User: The target is a CS domain-containing protein from Sauria: SSQVVITVYAKTPLPELSSVKANRTTVDVHIVFEGDKVFQAELELWGVINVQKSAVSLLPSKVEITLQKAPPLTWARLEHPQTEKDSSSDHSVY
The starting design is an antibody Fv: VH: QVQLKESGPDLVQPSQTLSLTCTVSGFSVTRYDIHWVRQPPGKGLEWVGTLLFSGRAHYNSALKSRLSISRDTSKNQVFLKLSSLETEDTAMYYCTREKSGLNFISELDYWGQGTSVTVSS VL: DIQMTQTTSSLSASLGDRVTFSCRASQDIGKFLNWYQQKPDGTVKLLIFYASKLQSGVPSRFSGSGSGTDYSLTIANLEQEDFATYFCQQDYDYPWTFGSGTKLEIK

Predicted structure:
Amino acid sequence: SSQVVITVYAKTPLPELSSVKANRTTVDVHIVFEGDKVFQAELELWGVINVQKSAVSLLPSKVEITLQKAPPLTWARLEHPQTEKDSSSDHSVY
Amino acid sequence: QVQLKESGPDLVQPSQTLSLTCTVSGFSVTRYDIHWVRQPPGKGLEWVGTLLFSGRAHYNSALKSRLSISRDTSKNQVFLKLSSLETEDTAMYYCTREKSGLNFISELDYWGQGTSVTVSS
Amino acid sequence: DIQMTQTTSSLSASLGDRVTFSCRASQDIGKFLNWYQQKPDGTVKLLIFYASKLQSGVPSRFSGSGSGTDYSLTIANLEQEDFATYFCQQDYDYPWTFGSGTKLEIK
């Protein structure tokens, strides 16, 4: 696939208080949702993405972050080795 | 009202460590990324590094071996430490806030007034 | 590293003039291009972000355009407060980099 999808399962995400920022090799996620709850993750990506073609979608029960891979090559995993993953979401969808 | 203010010594010697503080008000350092940017006399702006709202830092590769950026969330402060100072580190140092949203677009929307640092023997 | 080139180091203009500043990136940066104003006292202010979006509180005589590698800032109807130095900056990839700046001087 040419894309990687990161899904954050969160009820009633609050767009005004939430942010997703990225560059070619990193994604920083800060999602505020119902009950003042917060999901935070910093990801150093395995490969390179095209940020301009990437997108974020808010849904009632989740946030979907769609990353467009710059070369559309399969990644061995979401993140580089030695990066500790602390996300509570499904992070490997190709 | 969003404000950032840099503080620290205005004169330091080569080989010493520069320690600067960015004190912010009107927002939390746990919600916004803070950048350090410097400008040597008569030259352009140079990005020094970023402290992400998670607490992790990204550093300019040219400075990475000498650079540490950290914070104290209870005091709403961000710190810059630059070791093994050289005269080329003489510059105006700014801290600035990054505003980001859910569209991957970011901007450095508020800047401190800057603090002048001279590295001289 | 992505280099940002502002080939013109200074421009001279009169009150009421229209001026255009140019900025070129060493690669496609996808409109991740910002413009800043630096006054002679060193204060820095964001004017334009994402190539063309006007920051809140910035007068509408400022505008930005461009895509790919070539970007422009235009100031219409120059006022005295506009005589300053203007920097472009990319936030497409680390390290974030600035152009060398173009100083706008009164003719």
How does it sit?

Expert: All structures and binding effects here are computed, not measured. H: and L: mark the antibody's heavy and light chains, each numbered sequentially; target residues have no prefix.

CDR-H3 lies along the S18–A22 strand, with a backbone hydrogen bond between H:G101 and V20. H:L102 rests against P15, V56 and L58, and H:F104 against a patch including V20, A22, V51 and V56. Salt bridges join H:D33 and H:E98 to K21, H:R56 to E42, and L:D93 to R24.

User: What does H:S100→N do?

Expert: This mutant is expected to be a weaker binder. The CDR-H3 serine only brushes S19 and K21. With asparagine the complex has no reliable pose, so the cause is unclear.

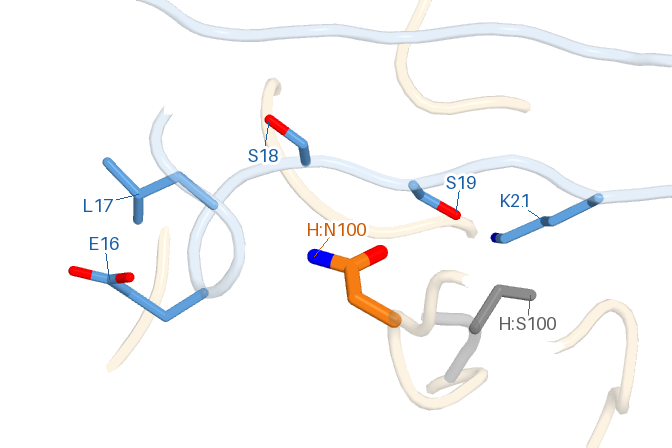
H:S100→N beside E16, L17, S18, S19 and K21, with the old side chain gray, the new one orange and target residues blue. Here and below, any dashes link polar atoms that lie close in one sampled model; some don't hold up in repeat predictions, and the text doesn't count them.

User: And H:I105→T?

Expert: Weaker binding is expected. This CDR-H3 isoleucine has no steady target contact, and the mutant cannot be placed with confidence, so contacts do not explain the loss.

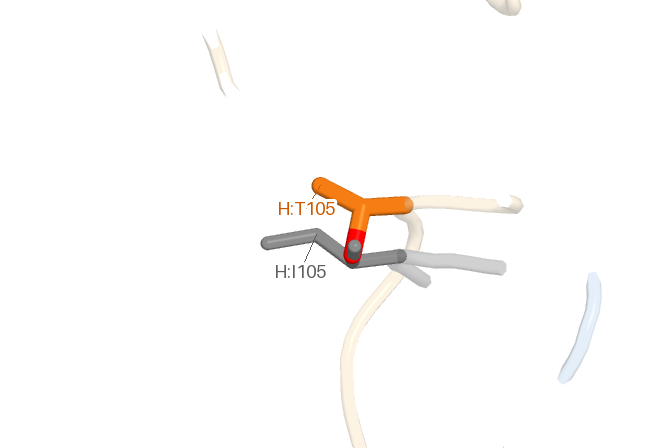
H:I105→T, with no target residue close enough to be drawn.

User: What about L:Y94→R?

Expert: The prediction is a weaker binder. The CDR-L3 tyrosine grazes K21 and N23. Arginine may put an unwelcome positive charge near K21, though its position is uncertain.

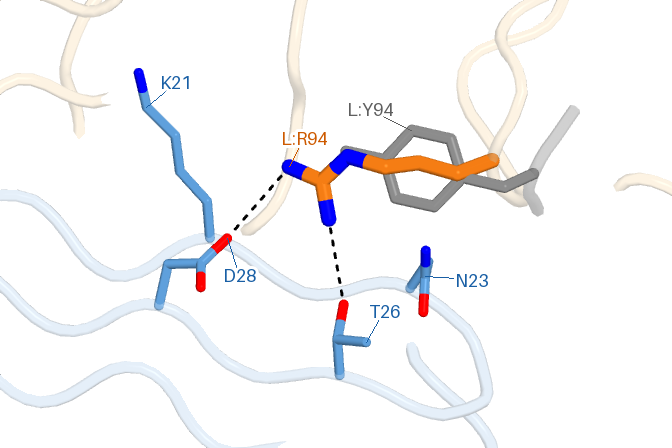
L:Y94→R with K21, N23, T26 and D28.

User: How does H:F53→R + H:L102→F fare?

Expert: It is expected to bind more weakly, and its pose is unresolved. The pair replaces a CDR-H2 ring that touches H30 and enlarges the leucine fitted against P15, V56 and L58. Either substitution could be responsible.

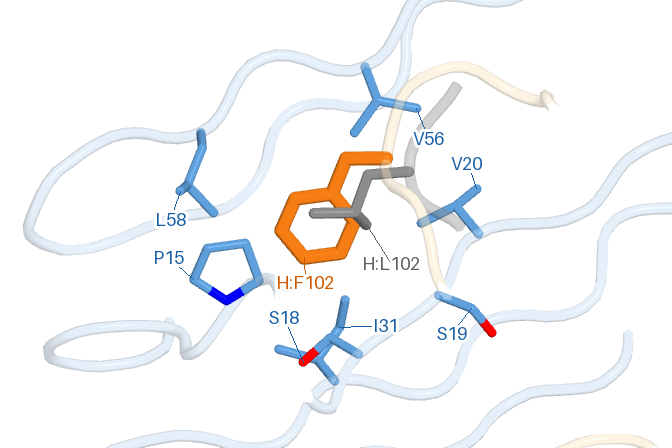
H:L102→F with P15, S18, S19, V20, I31, V56 and L58.

User: And H:L52→R + H:I105→T?

Expert: This mutant is expected to be a stronger binder and becomes the current lead. In CDR-H2, leucine barely reaches K21, D28 and E42, whereas arginine lies against K21 and forms a salt bridge with D28. H:T105 gains a backbone hydrogen bond to K21, and H:F53 adds contacts with S19, D28 and V29. The H:D33–K21 bridge is lost, as are light-chain contacts with V51 and R24.

Since threonine alone is unfavorable, the arginine plausibly drives the gain, but it may need its partner.

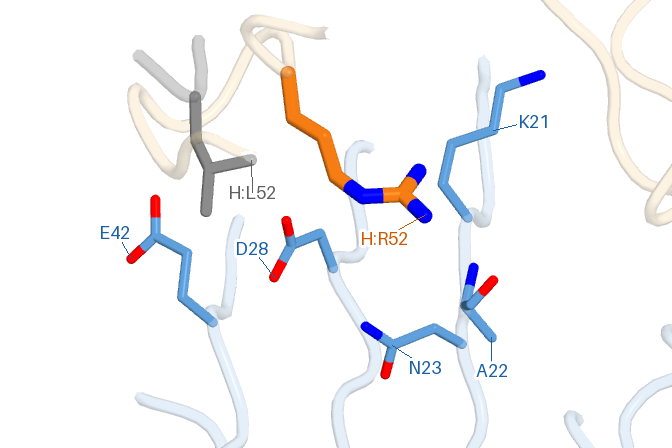
H:L52→R with K21, A22, N23, D28 and E42.

User: What follows from H:R56→W + H:T105→E?

Expert: A much weaker binder is expected, with no dependable pose. In the current lead, H:R56 pairs with D28 and H:T105 bonds to K21. Tryptophan cannot keep that salt bridge, and glutamate adds charge to CDR-H3, but their effects cannot be separated.

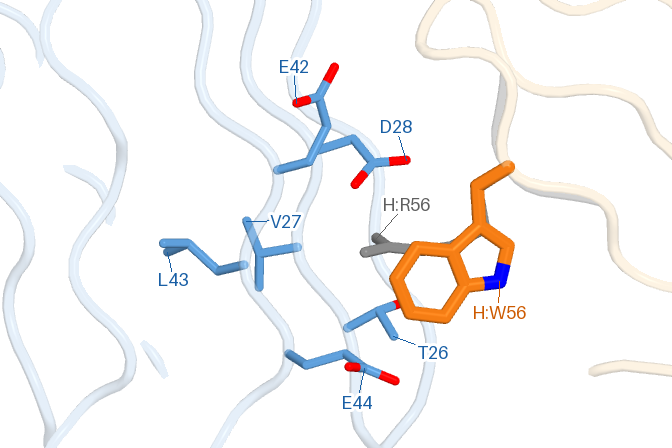
H:R56→W laid onto the earlier design's pose, with T26, V27, D28, E42, L43 and E44.

User: How about H:R52→F + L:Y92→F?

Expert: Predicted binding is far weaker, and the arrangement is uncertain. H:R52 gives up the charge that pairs with D28, while L:Y92, which touches Q52, loses its hydroxyl. The salt bridge seems the likelier cost, though both change together.

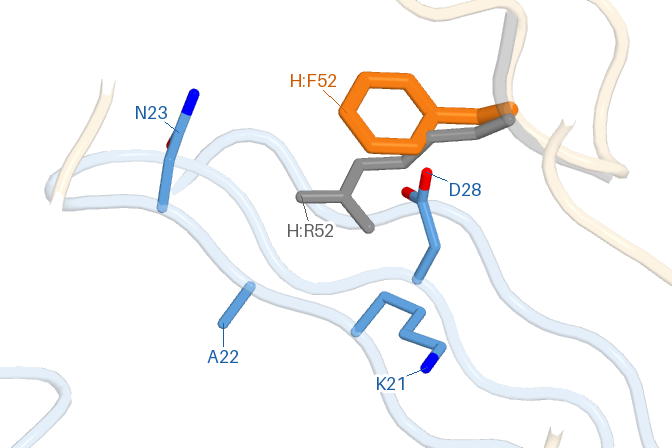
H:R52→F laid onto the earlier design's pose, with K21, A22, N23 and D28.

User: What does H:S100→H do?

Expert: It yields an expected stronger binder, which takes over as the current lead. Serine only skims E16, S18 and S19; histidine hydrogen-bonds to the backbone of E16 and L17 and leans against L17. Elsewhere, H:F104 gains a backbone bond with V20, L:F32 regains V51, and H:F53 trades S19 and V29 for Q40.

Asparagine is polar too, yet unfavorable in the starting design, so the ring's reach and shape may matter more than polarity alone.

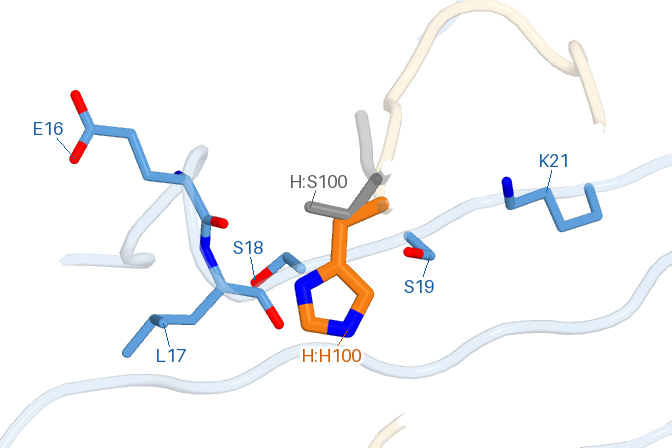
H:S100→H with E16, L17, S18, S19 and K21.

User: And H:F104→R?

Expert: This is expected to be a much weaker binder. Phenylalanine nestles among V20, A22, V51, A55, V56 and I65. The mutant has no trustworthy pose, probably because this nonpolar patch accommodates a charge poorly.

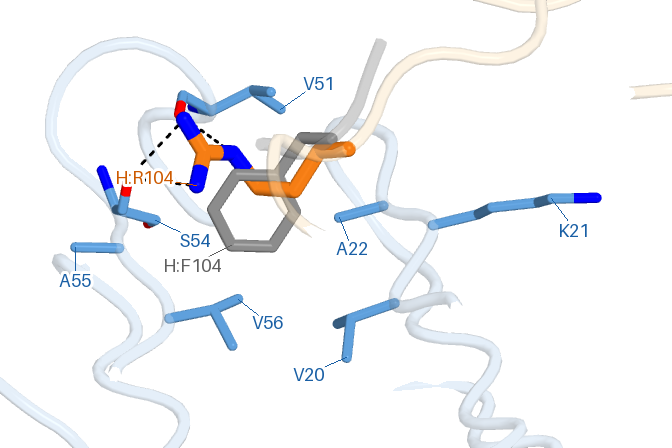
H:F104→R with V20, K21, A22, V51, S54, A55 and V56.

User: What about H:L102→S?

Expert: Expected binding falls sharply, and no clear placement emerges. Leucine covers P15, S18, S19, V56 and L58. A small, polar serine would presumably leave much of that surface uncovered.

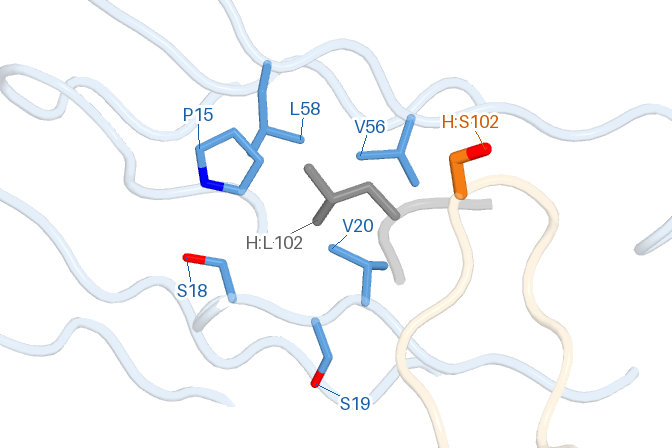
H:L102→S with P15, S18, S19, V20, V56 and L58.

User: How does L:F32→G fare?

Expert: Binding is expected to stay about the same, so the current lead stands. The CDR-L1 ring touches V51 and Q52, while glycine makes no lasting contact. The ring may contribute little, or new contacts of H:R52 with E42 and L:Y94 with N23 may compensate.

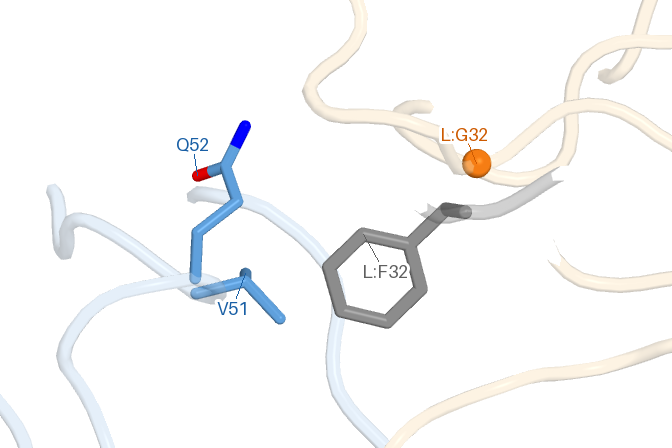
L:F32→G with V51 and Q52.

User: And L:K31→L?

Expert: The prediction is essentially unchanged, and the substitution is not kept. Leucine sits against Q52, which lysine scarcely reaches, but this extra CDR-L1 contact apparently adds little.

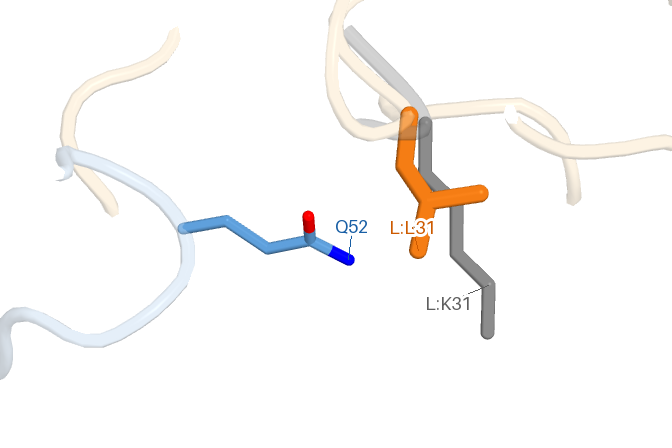
L:K31→L with Q52.

User: What comes of H:R31→Y + H:K99→Y?

Expert: The mutant is expected to be a far weaker binder, without a settled pose. H:R31 in CDR-H1 touches H30 and pairs with D36, while H:K99 in CDR-H3 has a backbone hydrogen bond to K21. Losing the D36 bridge or fitting in bulky rings could hurt; neither substitution is isolated.

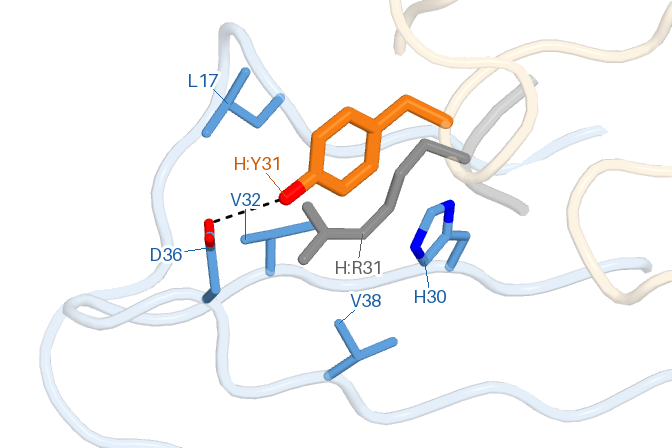
H:R31→Y with L17, H30, V32, D36 and V38.

User: What about H:D33→R?

Expert: A much stronger binder is expected, and it becomes the current lead. By this stage the CDR-H1 aspartate has no steady target contact. Arginine runs alongside K21 and forms a salt bridge with D28. H:R52 also gains contact with E42 and a bridge to E44, while H:R31 leaves H30. The charge reversal seems to suit the acidic patch of D28, E42 and E44.

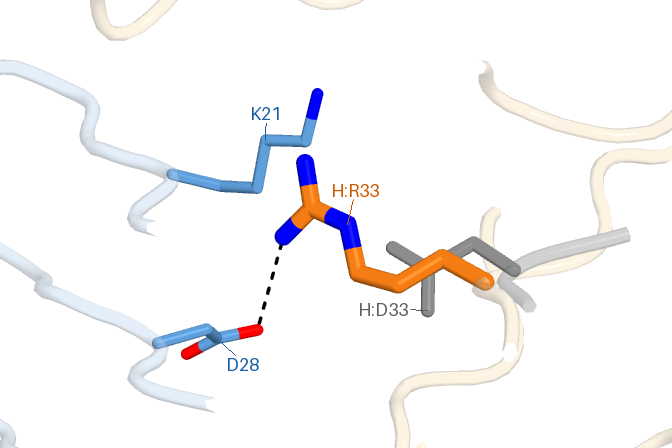
H:D33→R with K21 and D28.

User: And H:R52→F on its own?

Expert: It is expected to be a weaker binder than the current lead. Phenylalanine still touches D28 and E42 but cannot replace arginine's salt bridges to them and E44. Backbone hydrogen bonds from H:F53 and H:S54 to E42, and from H:G101 to S18, also disappear. Charge appears to matter here beyond simply filling space.

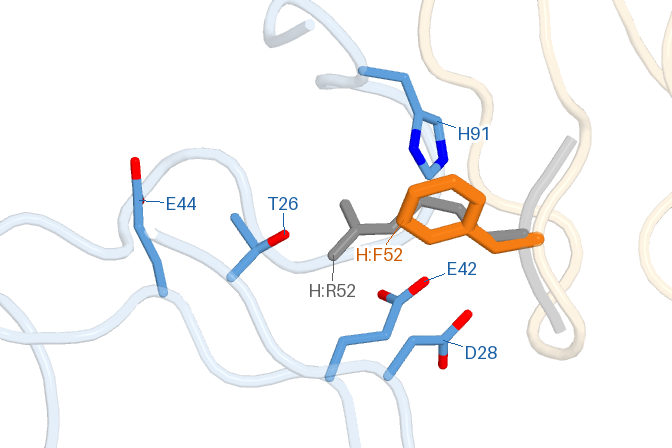
H:R52→F with T26, D28, E42, E44 and H91.

User: What does H:E98→I do?

Expert: The expected result is a much weaker binder. The CDR-H3 glutamate lies against K21 and forms a salt bridge with it; isoleucine hardly reaches it. With H:D33 already replaced, K21 is probably left without an acidic partner, next to the positive H:R33.

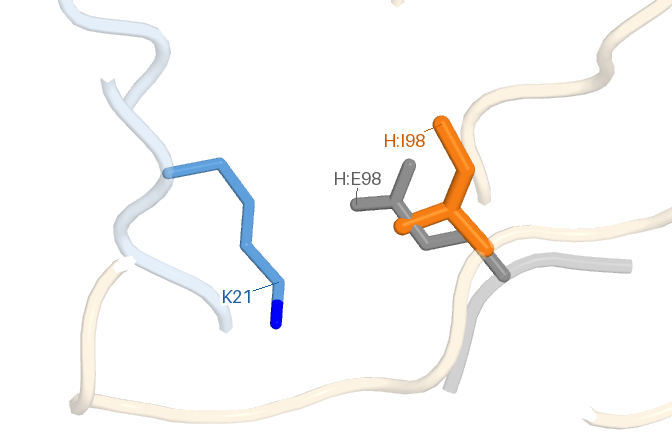
H:E98→I with K21.

User: Which design is best overall?

Expert: The current lead, carrying H:D33→R + H:L52→R + H:S100→H + H:I105→T. It has a confidently modelled interface and is expected to be a much stronger binder than the start.

Its sequence is: VH: QVQLKESGPDLVQPSQTLSLTCTVSGFSVTRYRIHWVRQPPGKGLEWVGTLRFSGRAHYNSALKSRLSISRDTSKNQVFLKLSSLETEDTAMYYCTREKHGLNFTSELDYWGQGTSVTVSS VL: DIQMTQTTSSLSASLGDRVTFSCRASQDIGKFLNWYQQKPDGTVKLLIFYASKLQSGVPSRFSGSGSGTDYSLTIANLEQEDFATYFCQQDYDYPWTFGSGTKLEIK

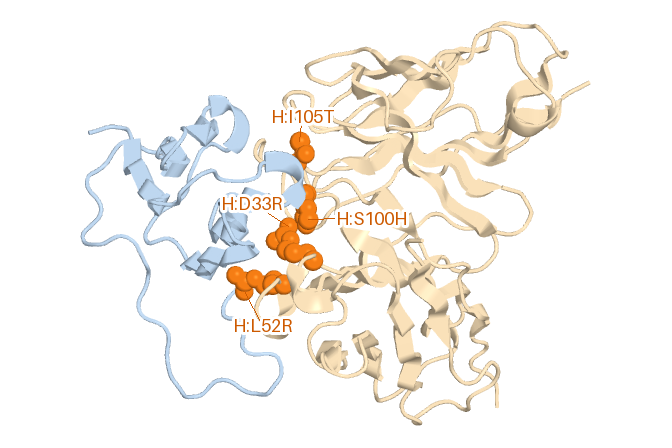
The whole final complex, with the target pale blue, the binder pale orange and side chains that differ from the start as orange spheres.

User: What does this target want from a binder?

Expert: The predictions favor a heavy chain that matches both its nonpolar and its charged surfaces. CDR-H3 follows the S18–A22 strand through backbone hydrogen bonds, with leucine at H:102 against P15, V56 and L58, and phenylalanine at H:104 among V20, V51 and I65. Histidine at H:100 reaches the backbone near E16.

Arginines at H:33 and H:52 suit the D28, E42 and E44 patch, while K21 calls for glutamate at H:98. Keeping H:R31 and H:R56 looks prudent, and H:T105 is favored only in combination, though the evidence for each involves paired substitutions.

The predictions disfavor a small polar residue at H:102, arginine at H:104 or L:94, and nonpolar replacements for the charges at H:52 and H:98. L:31 and L:32 appear more tolerant, with little predicted gain or loss from the substitutions tried.